# Minibinder variants against an MmcQ-like protein

The target was an MmcQ-like protein: MIPIDAIQSFCLKKEQSTEEFPFDESTLVYKVLGKIFALCPLEAWEQGKPSITLKCDPDYADELRNDYDSIHSGFHTNKRHWNTIYLSNCSFSPEFLFELIDHSYAMVVKNMPKKLSSQLKSTS

The starting minibinder was: SMLEEYLDKANVAFRLSKNLYAILFKEGGKFFVVKFDTKSGTVVQEKILKDKEEFEDRIIAYSSKPSATKVVVRDNF

Predicted starting complex, target first:
């Protein structure tokens, strides 16, 4: 099982990332330039049911839910698609989780106004 | 009741715990979140959210919490 410290380290290595509790004391949120790319409900982690909620391309999000029992629909609008990944007993590698975090970050950056995303060296 | 009035106008509502609801709704072109305590029968928090993105972010956050149960959904976000 991946510890929260590993997720923290991976997220905080990303350019212009922040770690915040914007909603309450137990909802850990990672943002890039003020936009959420990962949510970790610490309540779930304390209960031994760790999860992370990530943004995803709509078609890929559907494929992931079909392919992995541990990946469930989070919240969707026509333009924003989120999956929740349950990390207890999941069948995929830690490296695949990190790829999904990378994907979420990239999707968030892709959907930013260009004026905002131009502050990132990795997008120039 | 006051709770029923809020639930009737909700776009999305969650029961956060036994006695606490979060009700998210649009009214007058603005986005609101209200926390209602059923034990006291009163609103214990009311916020006007900045925009649709903040409204959706709050819905995502409540949806991620294991203690939260979705009790109203009237828009597919």
């Amino acid at each position: 099982m991946i510890p929260i410290d590993a997720i923290q380290s991976f997220c905080l290595k990303k350019e212009q990332s922040t770690e915040e509790f914007p909603f309450d004391e137990s909802t850990l949120v990672y943002k890039v330039l003020g936009k959420i790319f990962a949510l970790c409900p610490l309540e779930a982690w304390e209960q031994g049911k760790p999860s992370i909620t990530l943004k995803c391309d709509p078609d890929y999000a559907d494929e992931l839910r079909n392919d992995y029992d541990s990946i469930h629909s989070g919240f969707h609008t026509n333009k924003r698609h989120w999956n929740t990944i349950y990390l207890s007993n999941c069948s995929f590698s830690p490296e695949f989780l990190f790829e999904l975090i990378d994907h979420s970050y990239a999707m968030v950056v892709k959907n930013m106004p260009k004026k905002l995303s131009s502050q990132l060296k990795s997008t120039s | 009741s006051m709770l029923e009035e809020y639930l009737d106008k909700a776009n999305v509502a969650f029961r956060l715990s036994k006695n606490l609801y979060a009700i998210l709704f649009k009214e007058g072109g603005k986005f609101f979140v209200v926390k209602f305590d059923t034990k006291s029968g009163t609103v214990v928090q009311e916020k006007i959210l900045k925009d649709k993105e903040e409204f959706e972010d709050r819905i995502i956050a409540y949806s991620s919490k294991p203690s939260a149960t979705k009790v109203v959904v009237r828009d597919n976000f």

All structures and effects on binding described here were computed, and none was tested by experiment.

## Helix 2 and the loops around it

Step 1, E53W/E56L, was predicted to be severely damaging. Both glutamates sat on the binder's helix 2, where E53 formed a salt bridge with target K35, and E56 formed one with target R80 while lying against F75 and T77. With hydrophobic residues in their place, the binder could not be positioned reliably. Lost charge pairing or the bulk of tryptophan may have been responsible, and the starting design remained the running best.

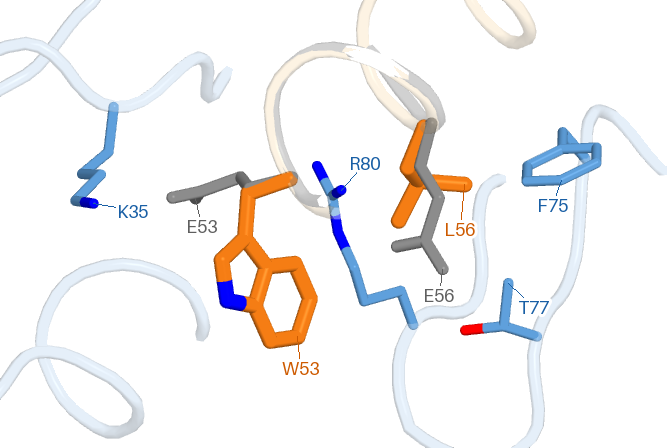
E53W/E56L, overlaid on the earlier pose near target K35, F75, T77 and R80, with old side chains gray, new ones orange and target residues blue. Each close-up shows one of several predicted models, with close polar atoms joined by dashes; a bond that most other predictions lack is treated as absent in the text.

With I60R/F77Y in step 2, predicted affinity fell. Binder I60, on helix 2, had rested against the target's F75 and W82. Arginine kept W82 and hydrogen-bonded to the backbone of target T77, but both it and the neighboring I59 lost F75. At the binder's C terminus, tyrosine kept target T77 and also lost F75. A charged residue probably suited this aromatic patch poorly.

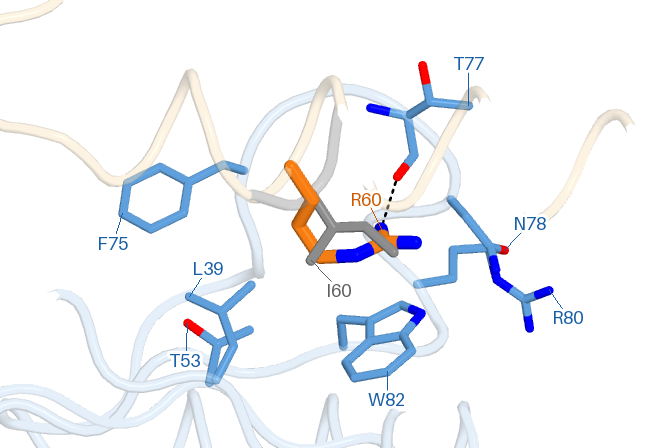
I60R among target L39, T53, F75, T77, R80 and W82.

Step 3 introduced I60S/P66I, and computed binding went down. Serine touched target H76 in place of F75 and W82, and binder I59 lost F75, although S64 picked it up. In the loop after helix 2, P66 had lain against target E43 and A44; isoleucine kept A44 and made a backbone hydrogen bond to E43. Serine may have been too small to cover the aromatic patch, and losing proline may have loosened the loop.

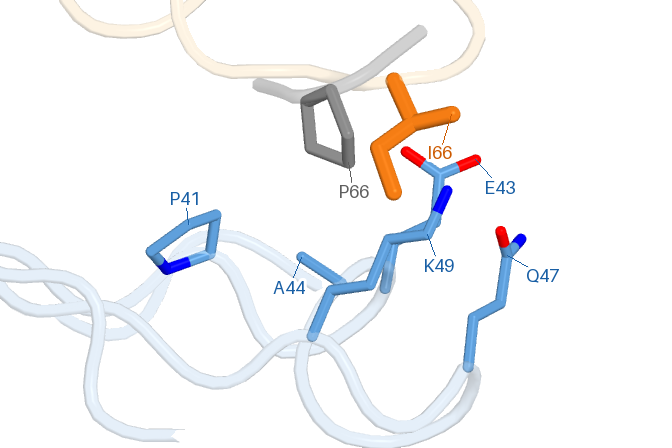
P66I beside target P41, E43, A44, Q47 and K49.

## The C terminus and the acidic side of helix 2

R58A/F77R, in step 4, was predicted to be tolerated. On helix 2, alanine still touched target F23, as the arginine had. The new C-terminal arginine found no stable partner, giving up the phenylalanine's contacts with target F75 and T77, which suggested that those contacts contributed little. With no advantage, the pair was not carried forward.

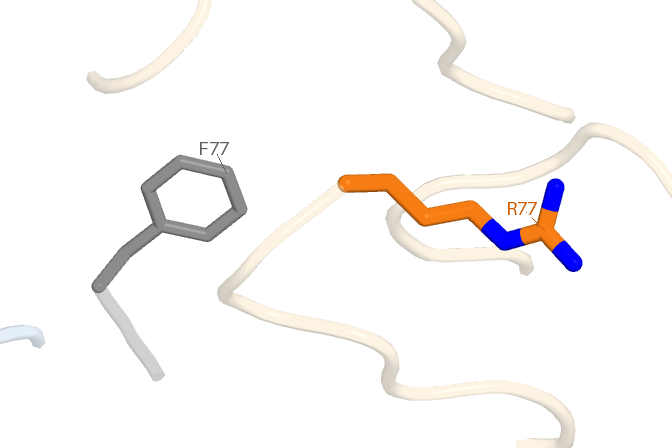
F77R, with the old binder overlaid on the new pose and no target residue near enough to draw.

Step 5 made N76Y alone, and predicted affinity held about level. In the binder's terminal loop, asparagine had only grazed target H76, and tyrosine only grazed F75 and T77. The position seemed too peripheral for a larger ring to matter, and N76 stayed.

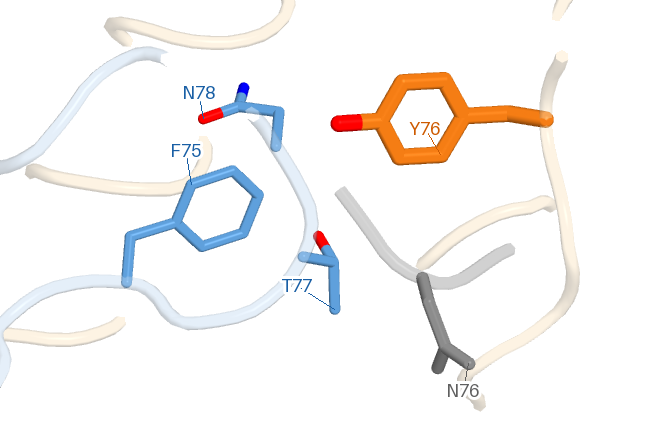
N76Y near target F75, T77 and N78, with the old binder overlaid on the new pose.

In step 6, E56Y/P66K was predicted to be damaging. Tyrosine lay against target F75 and R80 but could not form the salt bridge. Lysine kept none of the proline's contacts with target E43 and A44, and its neighbors K65 and S67 lost their hydrogen bonds to target S26 and E43, respectively. New contacts, including a hydrogen bond from K65 to target T27, did not compensate. A disturbed loop was a plausible cause, though the tyrosine may have contributed.

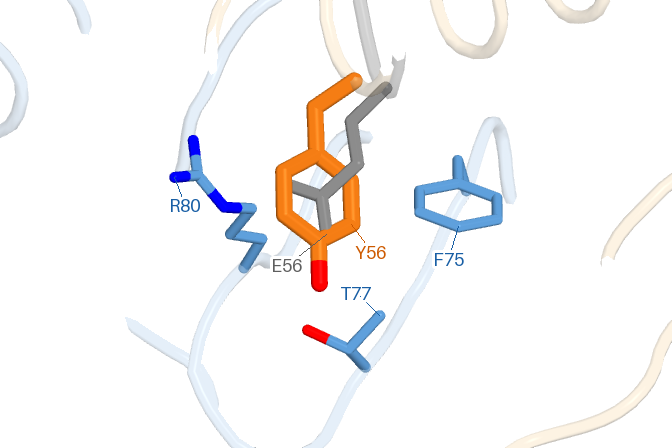
E56Y beside target F75, T77 and R80.

Computed binding was essentially unchanged by E56N in step 7. Asparagine gave up the salt bridge to target R80 and the packing against F75 and T77, and merely brushed N78. Meanwhile binder V12 and V73 reached target F75, and binder S63 hydrogen-bonded to the backbone of target G74. Either this salt bridge was dispensable or the new contacts offset its loss. The mutation was not kept.

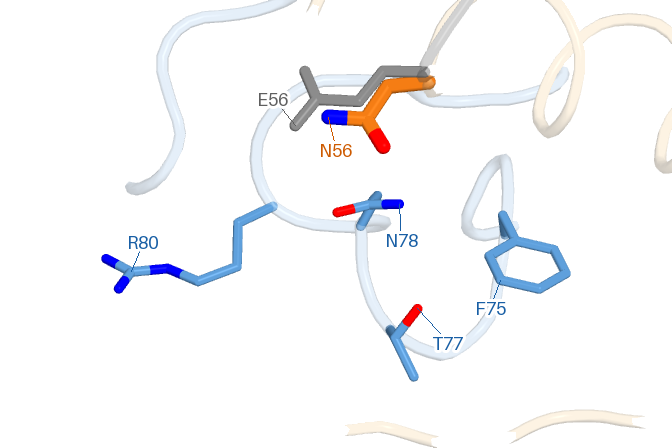
E56N with target F75, T77, N78 and R80.

Step 8 combined D57H/F77Q, and predicted affinity fell steeply. Binder D57 had sat against target I36 and paired with R80, and the variant had no dependable bound arrangement. Since F77 had been replaced without evident cost in step 4, the likelier cause was exchanging a short acid for a larger, mostly neutral ring. The starting design was still the running best.

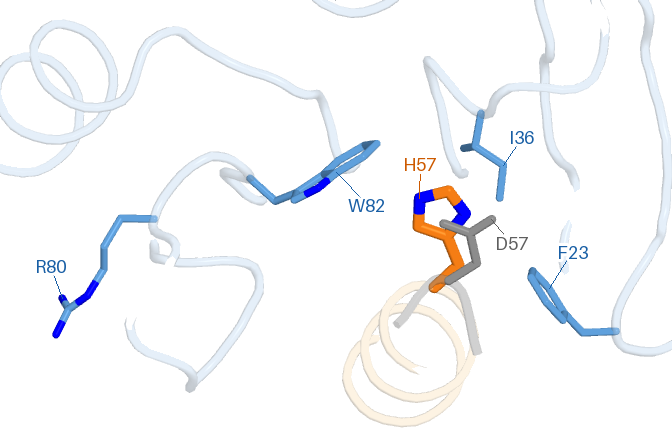
D57H among target F23, I36, R80 and W82.

## The middle of helix 2 and the following loop

Step 9, I59L/I60L, was predicted to be advantageous. L59 kept the contact with target F75. L60 stayed on target W82 but traded F75 for T53 and G74, and binder E56 gained a hydrogen bond to target N78. Leucine preserves hydrophobicity, branches farther from the backbone and generally favors helices more than isoleucine, so either fit or helix stability could have improved. Both mutations entered the running best, with their separate shares unknown.

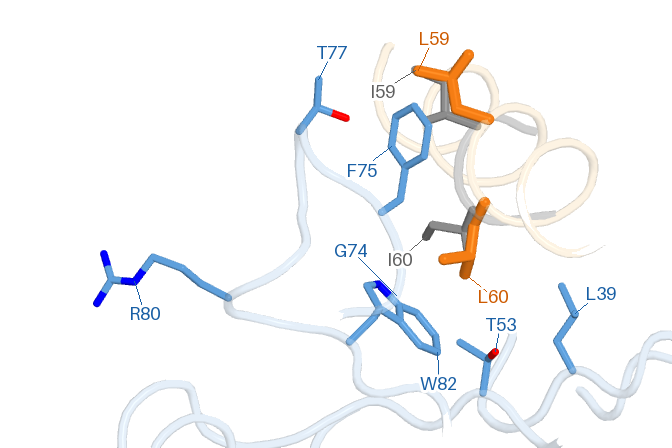
I59L/I60L with target L39, T53, G74, F75 and W82.

Computed binding went down sharply with D57P/P66D in step 10. Position 57 lost target I36, position 66 lost target E43, A44 and Q47, and the binder sat differently on the target. Proline within a helix removes a backbone hydrogen bond, while aspartate near target E43 invites repulsion; either could have dislodged it.

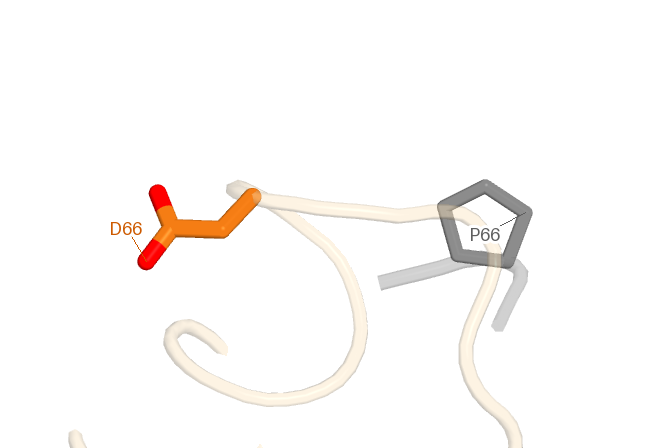
P66D, with the old binder overlaid on the new pose and no target residue within drawing range.

E56Y/R58D, in step 11, was predicted to be strongly damaging. Tyrosine exchanged the hydrogen bond with target N78 for contact with K79, while aspartate still touched target F23. Farther along the binder, K65 lost its links to target S26 and E43. A carboxylate is a poor partner for a phenyl ring, and tyrosine may have been too bulky at 56, but the two effects could not be separated.

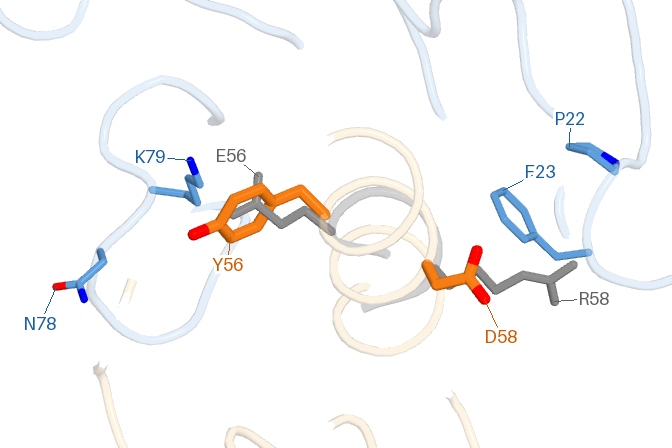
E56Y/R58D with target P22, F23, N78 and K79.

Step 12 put A61M/S64M into helix 2, and predicted affinity fell. M61 touched target F23 as alanine had, and M64 extended the serine's contact with target P41 to L39 and C40. Elsewhere, binder L60 traded target T53 and G74 for F75, E56 lost its hydrogen bond to target N78, and D57 regained its salt bridge to target R80. These contacts did not clearly explain the loss, though two long side chains may have crowded the helix.

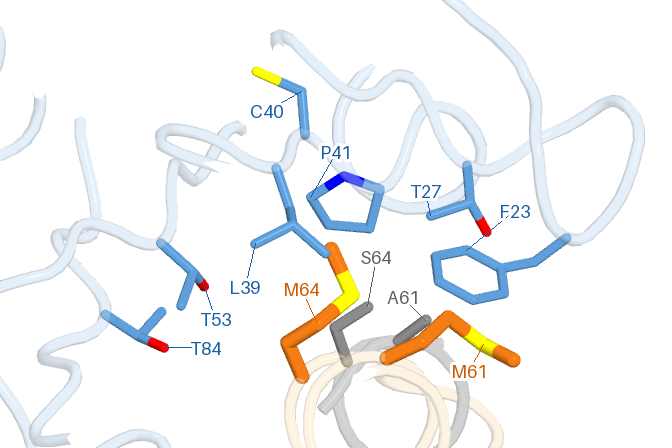
A61M/S64M with target F23, T27, L39, C40 and P41.

In step 13, L59D/K65H brought computed binding down. Aspartate replaced the packing against target F75 with hydrogen bonds to T77. In the binder's loop, K65 had bridged target D24 and E43; histidine lay against S26, T27 and P41 and hydrogen-bonded to T27, but made neither salt bridge. The new polar contacts apparently could not repay the lost hydrophobic contact and charge pairing.

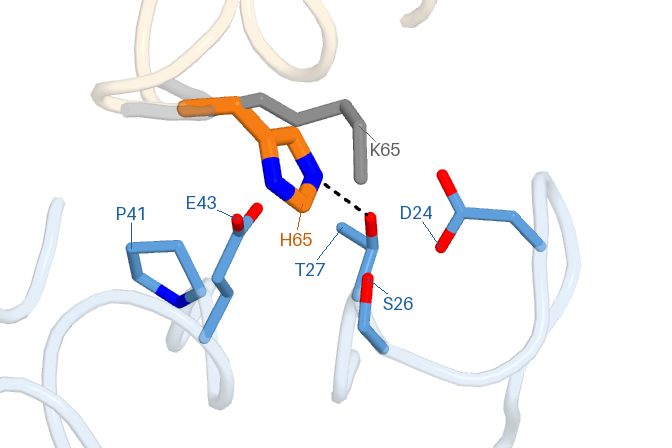
K65H among target D24, S26, T27, P41 and E43.

P66Y on its own, in step 14, was predicted to be highly damaging. Proline had fitted against target E43, A44 and Q47, whereas tyrosine made no lasting contact. The binder shifted, with L60 leaving target T53 and G74, and S64 leaving target P41. This single mutation suggested that the compact, rigid proline helped seat both loop and helix. The running best remained the step 9 design.

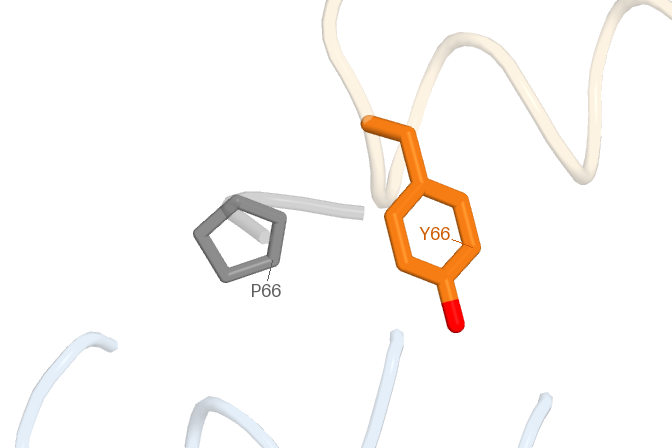
P66Y, with the old binder overlaid on the new pose and no target residue close enough to show.

## The surfaces near target F23 and P41, and the periphery

Predicted affinity rose with R58Y/F77Y in step 15. Y58 lay against target F23, as arginine had, while Y77 lost the contact with target T77. Binder D57 gained target F23 and a salt bridge to R80, and L60 regained target F75, although E56 lost its hydrogen bond to target N78. An aromatic partner for F23 was the more plausible source of the gain, but neither mutation was tested alone. Both were carried forward.

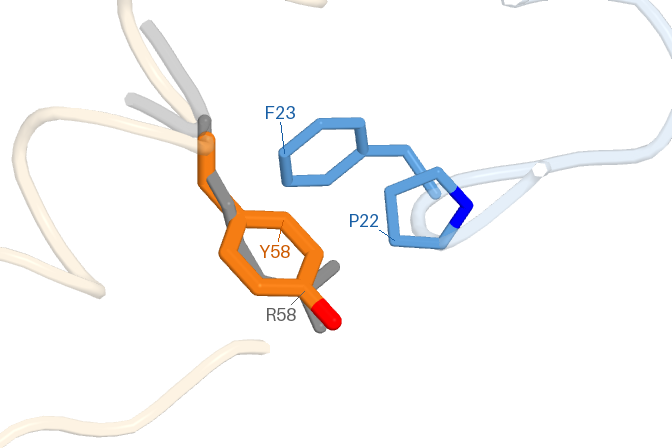
R58Y beside target P22 and F23.

Step 16 made S64I, and computed binding went up. At the end of helix 2, serine had only skimmed target L39 and P41, whereas isoleucine packed against both. The gain belonged to this one mutation, probably because a hydrophobic side chain covered nonpolar surface that serine had left open. It joined the running best.

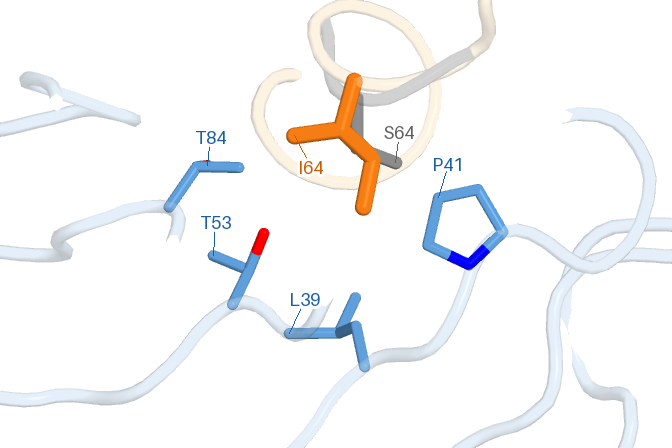
S64I with target L39, P41, T53 and T84.

D8E/F31Y, in step 17, was predicted to be tolerated. Neither position, on the binder's helix 1 and strand 3, held a steady contact with the target before or after. These conservative changes away from the interface brought no advantage and were not kept.

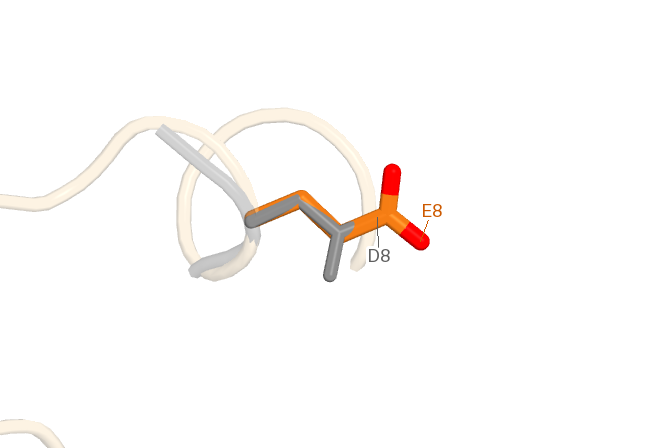
D8E, with no target residue near enough to draw.

## The whole interface

The best design overall came from step 16 and carried R58Y/I59L/I60L/S64I/F77Y, with predicted binding far better than that of the start. Its sequence was: SMLEEYLDKANVAFRLSKNLYAILFKEGGKFFVVKFDTKSGTVVQEKILKDKEEFEDYLLAYSIKPSATKVVVRDNY

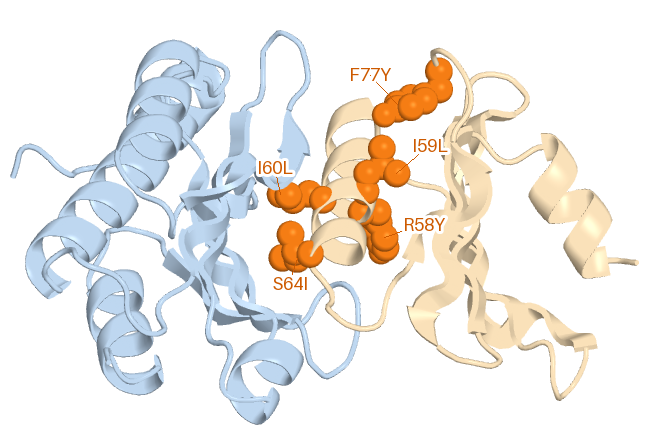
The final complex, with the target pale blue, the binder pale orange and side chains that differ from the start as orange spheres.

The predictions favored a binder whose helix 2 covered the target's nonpolar surface with well-fitted side chains. That meant leucines at 59 and 60 for target F75, with L60 also reaching L39 and W82, and isoleucine at 64 for target L39 and P41. Target F23 was met by tyrosine at 58 and a small alanine at 61. Of these choices, only I64 was isolated by a single mutation.

Around that core, the predictions favored complementary charges: binder E53 for target K35, D57 for target R80, and K65 for target D24 and E43. Binder E56 also paired with R80, though asparagine was tolerated there. In the loop, the preference was for proline at 66 against target E43 and A44, with binder S67 hydrogen-bonding to E43. Binder positions 8, 31, 76 and 77 appeared to matter little.

The clearest thing to avoid, by these predictions, was replacing P66. Paired mutations also argued against charged or small polar residues at 59 and 60, removing the charges at 53, 57 or 65, proline within helix 2, an acid at 58, tyrosine at 56, and methionines at 61 and 64 together.